Antibody recognition of the splicing factor ISY1

The target was the pre-mRNA-splicing factor ISY1 homolog from Bilateria, a spliceosome protein, represented by a sequence that may be only one domain.

Target sequence: MPHSQERRPFLASECNELPKAEKWRRQIISEISKKVAQIQNAGLGEFKIRDLNDEINKLLREKGHWEVRIKELGGPDYRVRI

The binder was an antibody Fv, whose heavy and light chains are marked HC and LC.

Starting design: VH: EVQLQESGPSLVKPSQTLSLTCSVTGDSLSSMAWSWIRKFPGNKLEYMGYIDGLGRTYYHPSLKSRISITRDTSKNQHYLQLSSVTTEDTATYYCANISLDYWGEGTLVTVSA VL: DIVLTQSPATLSVTPGDSVSLSCRASQSIDDDLHWYQQKSHESPRLLIKYASTRLSGIPSRFSGSGSGTDFTLSINSVETEDFGMYFCQQDEDSHLTFGGGTKLEIK

Predicted complex (target, then binder):
Amino acid sequence: MPHSQERRPFLASECNELPKAEKWRRQIISEISKKVAQIQNAGLGEFKIRDLNDEINKLLREKGHWEVRIKELGGPDYRVRI
Amino acid sequence: EVQLQESGPSLVKPSQTLSLTCSVTGDSLSSMAWSWIRKFPGNKLEYMGYIDGLGRTYYHPSLKSRISITRDTSKNQHYLQLSSVTTEDTATYYCANISLDYWGEGTLVTVSA
Amino acid sequence: DIVLTQSPATLSVTPGDSVSLSCRASQSIDDDLHWYQQKSHESPRLLIKYASTRLSGIPSRFSGSGSGTDFTLSINSVETEDFGMYFCQQDEDSHLTFGGGTKLEIK
């Protein structure tokens, strides 16, 4: 039986199933949203805000790699402006 | 805006191979992942499988021995073949993209002696 | 296979009523659950993606909720054009499956 606790691959190129690639992209979006919400809370110091921004930027770069992979697999092109 | 249209015979005899074509048109014709779905009498939907942008296929386990999904990117067409059909394969067949937000009109295929 | 169980099988209502349609998954699928409407002689139409995201052009009376195993499609103040079949569908992996459907019909 498939397990619900699978890890996101380090490299997007390791993912060969389009639905899984979409799931990983959305997981990253969720992680970004949580960190953005933390920045918006009052009371954080400047170092914590800087650390969260650095983490967000790293996640945005990773999201970009997954979006390229999704397009390769025949999914939507999320990098095209609307 | 992507448009899909199914075509092929509406009547197939038992033990024969059901063969359908999906023709795709639209403004941007890029390689996409394409699905086949069927709706049985009684309003039951079955996802049959898909072919991805790299040409790999993924099939419903119950159909794996009988199904083939292929494509011709130069014609913007993809194809369904289902071998050894029985009357239980009578259904309306749809093609769609993998996200299932673009669907063809559907074509009824009846399997009858 | 991930089995999606929809209930009720048939829902009879008067226009103006508000209704809830249930979809239950046999294992957790996070929010990888989508809702479709299919009227007589038409192809399915995607209403809601990822449990709660309404597509552009879908009336605001449609909303989705849930995650994990229990999902709900809500229609606030049913209109006459809403009668038809409703399906849930999951794509947690490459073995996409549909629920058995709920028929929404006029009382």

The site on the target comprised a largely helical stretch from Asn16 to Arg26 and a helix end and loop from Arg69 to Pro76. Residues are numbered sequentially along each chain, not by an antibody convention, and those without a chain label belong to the target. All structures and changes in binding were computed, and none was checked by experiment.

Variant 1. The edits HC Ser31→Lys and LC Asp91→Ser were made in the starting design. The serine, in CDR-H1, had only grazed Gly74, and the aspartate, in CDR-L3, had only grazed Pro19. Predicted affinity was higher, and the variant became the running best, with both edits carried forward. The new side chains remained just as peripheral, so the contacts did not explain the gain, and neither edit could be credited alone.

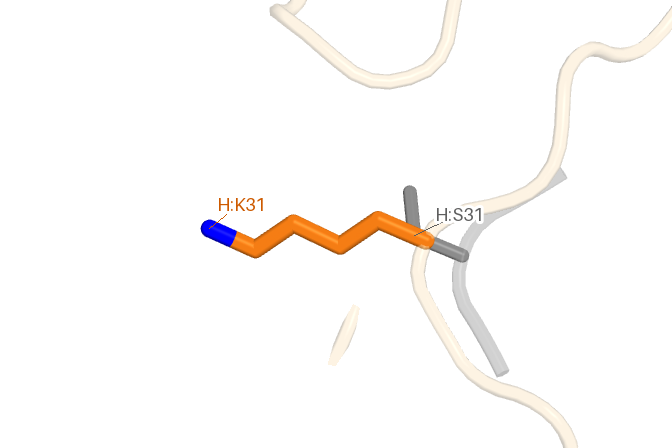
HC Ser31→Lys, with no target residue near enough to be drawn; in the close-ups the old side chain is gray, the new one orange and target residues blue. Throughout, dashed lines are the polar contacts of just the one model drawn; only those that persist from model to model count as bonds in the text.

Variant 2. HC Ala33→Gly was combined with HC Asp52→Glu. The alanine, in CDR-H1, had rested against Gly74 and shared a backbone hydrogen bond with it, while the aspartate, in CDR-H2, had lightly touched Asn16 and Leu73. The modelled interface deteriorated sharply, and the edits were dropped. No reliable binding arrangement emerged. Glycine may have loosened the backbone facing Gly74, or the longer glutamate may have lacked room.

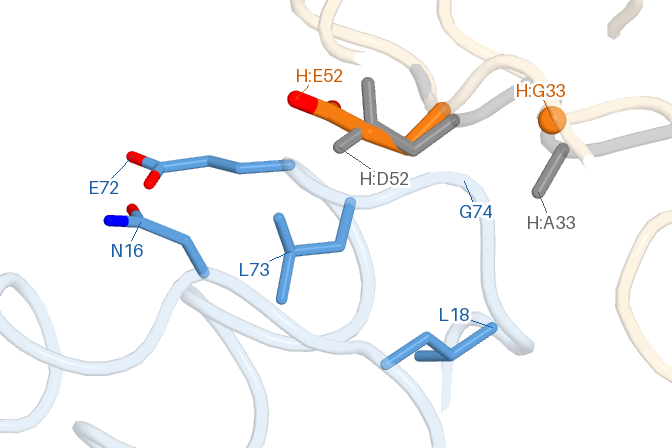
HC Ala33→Gly and HC Asp52→Glu, with target Asn16, Leu18, Glu72, Leu73 and Gly74.

Variant 3. LC Tyr50→Glu replaced a CDR-L2 ring that had lain against Arg26. The edit was predicted to weaken binding and was not kept. The glutamate nevertheless stayed against Arg26 and formed a salt bridge with it, and LC Asp32 gained one to the same arginine. Exposed ion pairs often repay little of the cost of shedding water, and with LC Asp31 already serving Arg26, a broad aromatic face was probably worth more than another carboxylate.

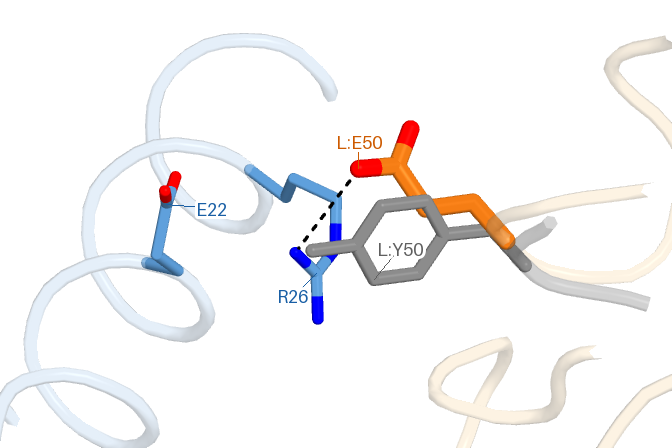
LC Tyr50→Glu, with target Glu22 and Arg26.

Variant 4. LC Asp32→Thr and LC Asp93→Ala removed an acid each from CDR-L1 and CDR-L3. In the running best, the first had only brushed Lys23 and the second had leaned on Lys20. Predicted affinity was lower, so neither edit was retained. The threonine found no lasting partner, and the alanine merely skimmed Pro19. LC Glu92 settled against Lys23 and LC Leu96 against Pro19, but the salt bridges from LC Asp30 to Lys23 and from LC Glu92 to Lys20 disappeared, as did the backbone hydrogen bond from LC Ser94 to Glu17. Those polar losses probably outweighed the new packing.

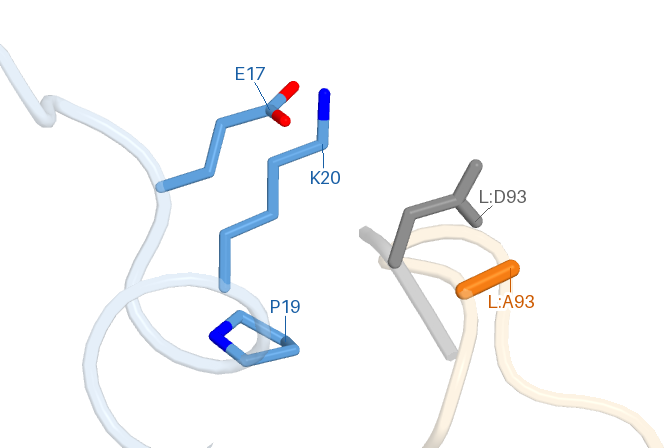
LC Asp93→Ala, with target Glu17, Pro19 and Lys20.

Variant 5. HC Asp52→Phe was paired with LC Glu92→Trp. The aspartate had been at the margin of Asn16 and Leu73, whereas the glutamate, in CDR-L3, had formed salt bridges with Lys20 and Lys23. The pair was predicted to weaken binding greatly and was discarded. The antibody could no longer be placed on the target with confidence. Tryptophan could not replace the charge pairing, and either large ring may have crowded the interface.

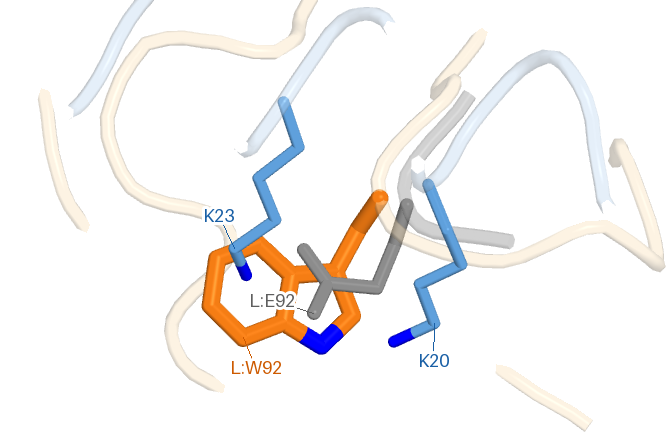
LC Glu92→Trp, overlaid on the earlier design's pose, with target Lys20 and Lys23.

Variant 6. The edits were HC Tyr58→Ser and LC Asp31→Leu. The tyrosine, in CDR-H2, had hydrogen-bonded to the backbone of Asn16 and rested on Glu17; the aspartate, in CDR-L1, had been salt-bridged to Arg26. Predicted affinity fell steeply, and the running best stood. The serine made no stable contact, and the leucine scarcely reached Arg26. The LC Asp30–Lys23 and LC Glu92–Lys20 salt bridges also vanished, along with the packing of LC Asp93 against Lys20. Removing anchors from both chains apparently loosened the wider interface.

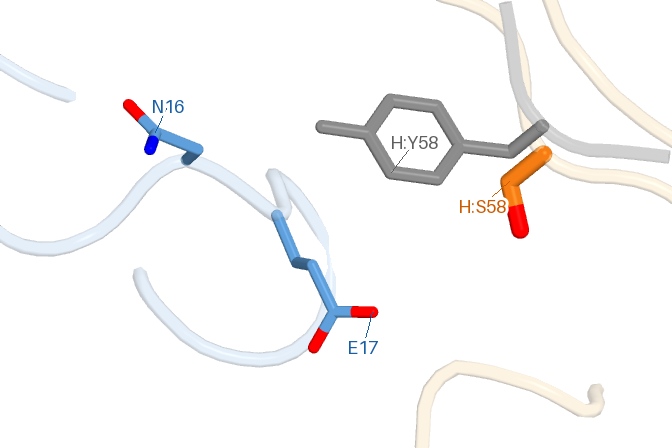
HC Tyr58→Ser, with target Asn16 and Glu17.

Variant 7. HC Tyr58→Leu and LC Ser94→Ala altered residues that had both lain against Glu17. The tyrosine had also bonded to the Asn16 backbone, and the serine, in CDR-L3, had hydrogen-bonded to Glu17 through backbone and side chain. The modelled interface deteriorated, and the variant was set aside. Both replacements still touched Glu17, and LC Ala94 and LC Leu96 gained contact with Pro19, but the hydrogen bonds at the edited positions were gone and LC Asp93 left Lys20. Nonpolar contact seemed a poor substitute on this polar loop.

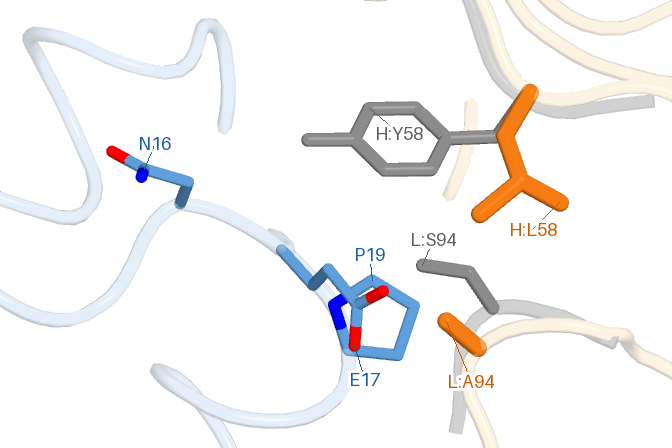
LC Ser94→Ala and HC Tyr58→Leu, with target Asn16, Glu17 and Pro19.

Variant 8. HC Met32→Lys changed a CDR-H1 residue on the fringe of Gly74, and LC Ser94→Asn changed the serine bonded to Glu17. Predicted affinity was essentially unchanged, and the edits were not carried forward. The lysine only brushed Gly74 and Gly75. The asparagine kept the backbone hydrogen bond and packing with Glu17 but not the side-chain bond, while HC Arg56 lost its packing against Asn16. Unless the edits offset each other, this suggested that the serine hydroxyl was dispensable when the backbone bond survived.

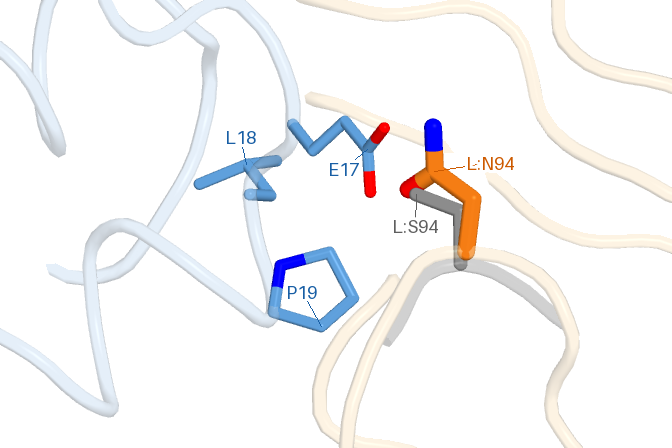
LC Ser94→Asn, with target Glu17, Leu18 and Pro19.

Variant 9. LC Asp93→Asn exchanged the acid lying against Lys20 for an amide of similar size. This single edit was predicted to strengthen binding and gave a new running best. The asparagine made only glancing contact with Glu17, Pro19 and Lys20, so no new bond accounted for the gain. The aspartate had formed no salt bridge, and neutralizing it may have eased repulsion from Glu17 and neighboring LC Glu92 while preserving the loop's shape.

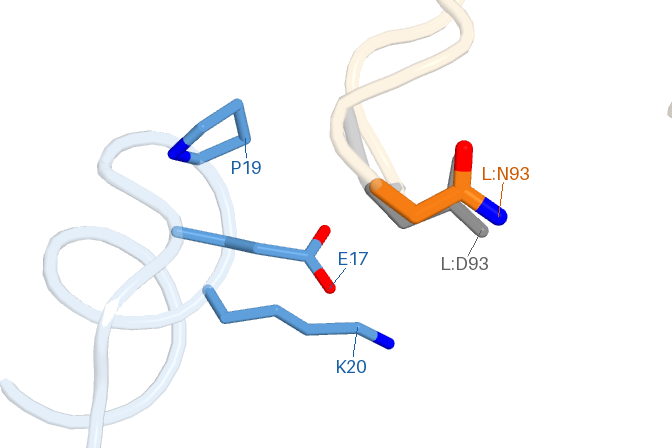
LC Asp93→Asn, with target Glu17, Pro19 and Lys20.

Variant 10. HC Gly53→Ala added a methyl group to a CDR-H2 residue whose backbone had hydrogen-bonded to that of Leu73. The modelled interface was about as good as before, and glycine was retained. The alanine preserved the bond and added packing against Leu73, while LC Asp32 lost a salt bridge to Lys23. There appeared to be room for a methyl group, but no net benefit.

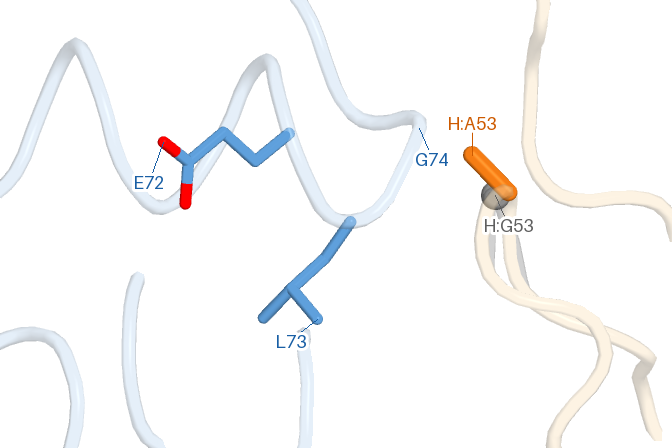
HC Gly53→Ala, with target Glu72, Leu73 and Gly74.

Variant 11. LC Glu92→Lys and LC Asn93→Arg placed adjacent positive charges in CDR-L3. The glutamate had held Lys20 by a salt bridge and a backbone hydrogen bond, though it also lay near the like-charged Glu6; the asparagine had lightly touched Glu17, Pro19 and Lys20. Predicted affinity was far lower, and both edits were dropped. The model yielded no dependable complex. Repulsion from Lys20 and Lys23 was a likely cause, outweighing any attraction to Glu6.

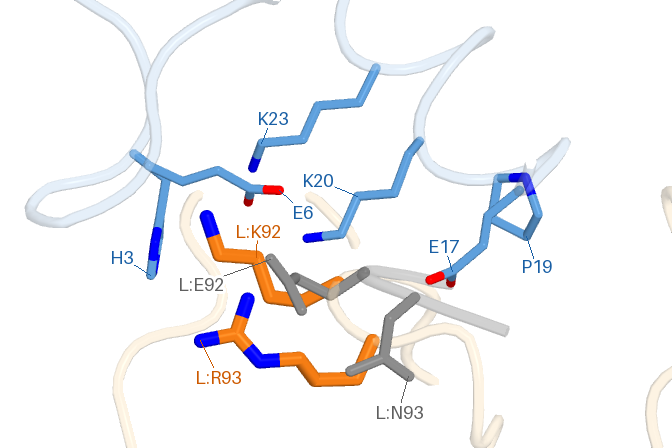
LC Glu92→Lys and LC Asn93→Arg, overlaid on the earlier design's pose, with target Glu6, Glu17, Pro19, Lys20 and Lys23.

Variant 12. HC Leu54→Tyr accompanied LC Asp31→Asn. The leucine, in CDR-H2, had skirted Arg69, Glu72 and Leu73, and the aspartate had paired with Arg26. Together the edits were predicted to weaken binding markedly, and neither was kept. The tyrosine hydrogen-bonded to Arg69 and Glu72 and nestled against Glu72 and Leu73, but the asparagine had no steady partner. As in variant 6, a large decline coincided with loss of the LC Asp31 salt bridge. That pointed to the charge as important, although the tyrosine's own effect was not isolated.

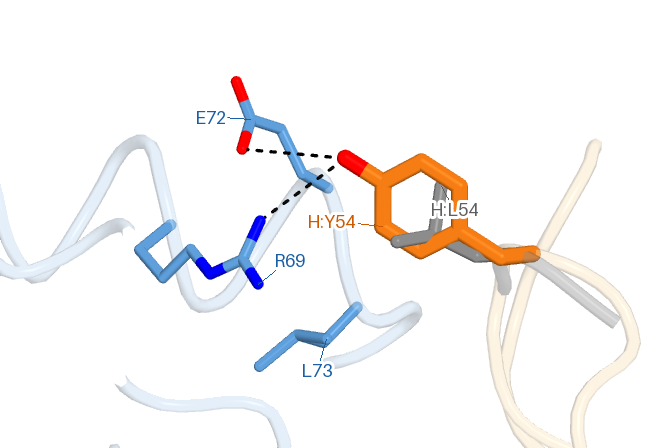
HC Leu54→Tyr, with target Arg69, Glu72 and Leu73.

Variant 13. LC Asn93→Gln lengthened by one methylene the amide that had grazed Glu17, Pro19 and Lys20. The modelled interface deteriorated severely, and asparagine stayed. The glutamine made no persistent contact, and its neighbors lost theirs in part: the LC Glu92 salt bridge to Lys20 and the LC Ser94 backbone bond to Glu17 both broke. The same bonds had gone in variant 4, which carried alanine here. This position therefore seemed to shape CDR-L3, with the short polar side chains of asparagine and aspartate fitting best.

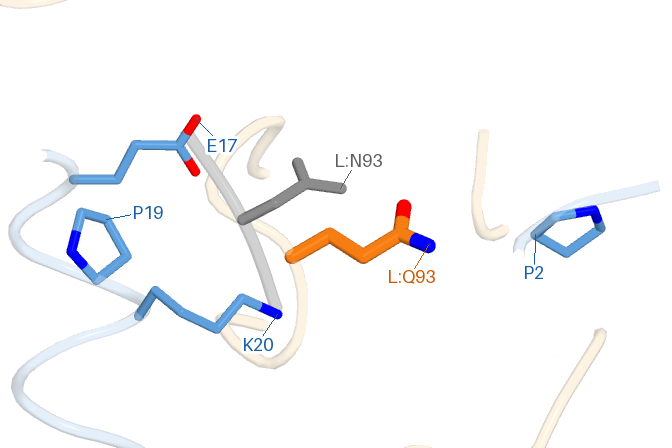
LC Asn93→Gln, with target Pro2, Glu17, Pro19 and Lys20.

Variant 14. HC Ile98→Phe and HC Ser99→Tyr introduced aromatic rings into CDR-H3. The isoleucine had rested on Leu18, and the serine had made no consistent contact. Predicted affinity rose, and both edits entered the running best. The phenylalanine covered Leu18 and Pro19, while the tyrosine lay against Leu18, Glu22, Gly75 and Pro76 and hydrogen-bonded to Glu22. LC Asp32 lost a salt bridge to Lys23. The rings probably helped by burying nonpolar surface between the two stretches of the site, though their separate shares were unknown.

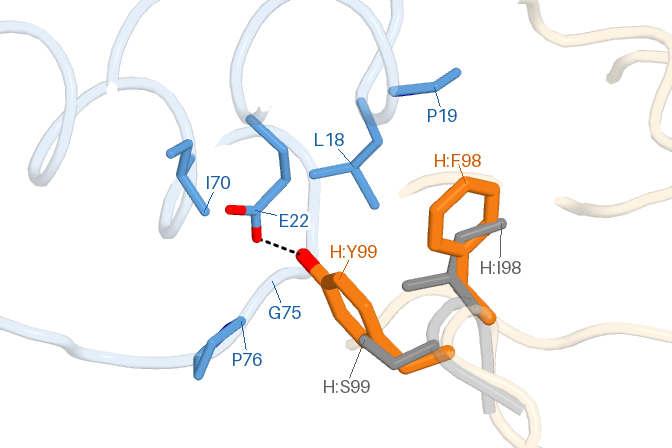
HC Ser99→Tyr and HC Ile98→Phe, with target Leu18, Pro19, Glu22, Ile70, Gly75 and Pro76.

Variant 15. HC Gly53→Ala was tried with HC Tyr58→Asn. The glycine had shared a backbone bond with Leu73, and the tyrosine had engaged Asn16 and Glu17. The combination was predicted to weaken binding, leaving the running best unchanged. The alanine again kept its bond and touched Leu73, but the asparagine made no lasting contact, and LC Ser94 lost its backbone bond and packing with Glu17. Since the alanine alone had been neutral in variant 10, loss of the tyrosine was the likelier cause.

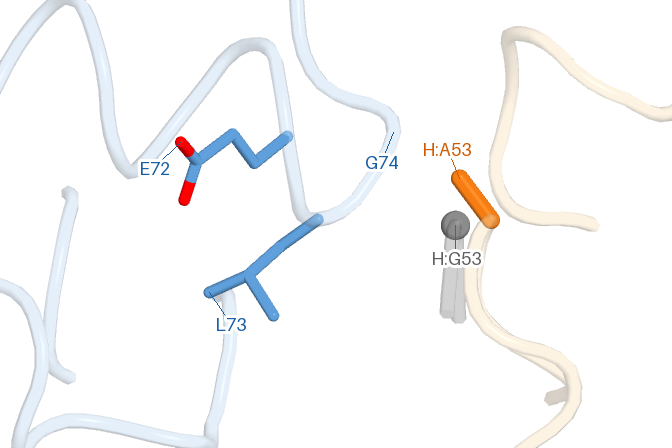
HC Gly53→Ala, with target Glu72, Leu73 and Gly74.

The best design overall was variant 14, carrying HC Ser31→Lys, HC Ile98→Phe, HC Ser99→Tyr, LC Asp91→Ser and LC Asp93→Asn. Its predicted affinity was far higher than that of the starting design, and its interface was modelled with confidence.

Final design: VH: EVQLQESGPSLVKPSQTLSLTCSVTGDSLSKMAWSWIRKFPGNKLEYMGYIDGLGRTYYHPSLKSRISITRDTSKNQHYLQLSSVTTEDTATYYCANFYLDYWGEGTLVTVSA VL: DIVLTQSPATLSVTPGDSVSLSCRASQSIDDDLHWYQQKSHESPRLLIKYASTRLSGIPSRFSGSGSGTDFTLSINSVETEDFGMYFCQQSENSHLTFGGGTKLEIK

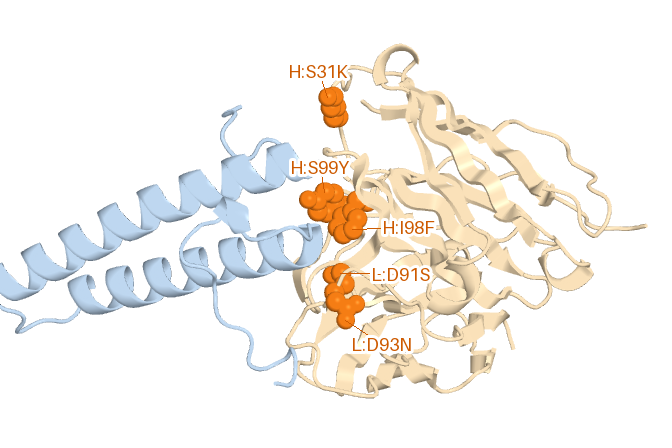
The whole final complex, with the target pale blue, the binder pale orange and side chains that differ from the start as orange spheres.

For this target, the predictions favored aromatic side chains at HC 98 and 99 over Leu18, Pro19 and Pro76, with a hydroxyl reaching Glu22. They favored tyrosine at HC 58 beside Asn16 and Glu17, and at LC 50 against Arg26. The basic face was best met by acids at LC 31, for Arg26, and LC 92, for Lys20, with LC Asp30 pairing with Lys23. CDR-L3 did best with asparagine at LC 93 and accepted serine or asparagine at LC 94, bonded through its backbone to Glu17. Small residues at HC 33 and 53 made the backbone bonds to Gly74 and Leu73.

The predictions disfavored trading the HC 58 or LC 50 ring for a smaller side chain, even one offering a salt bridge, and lengthening LC 93. On the evidence of paired edits only, they also argued against removing the acids at LC 31 and 92, facing the target's lysines with positive charge, and enlarging HC 52.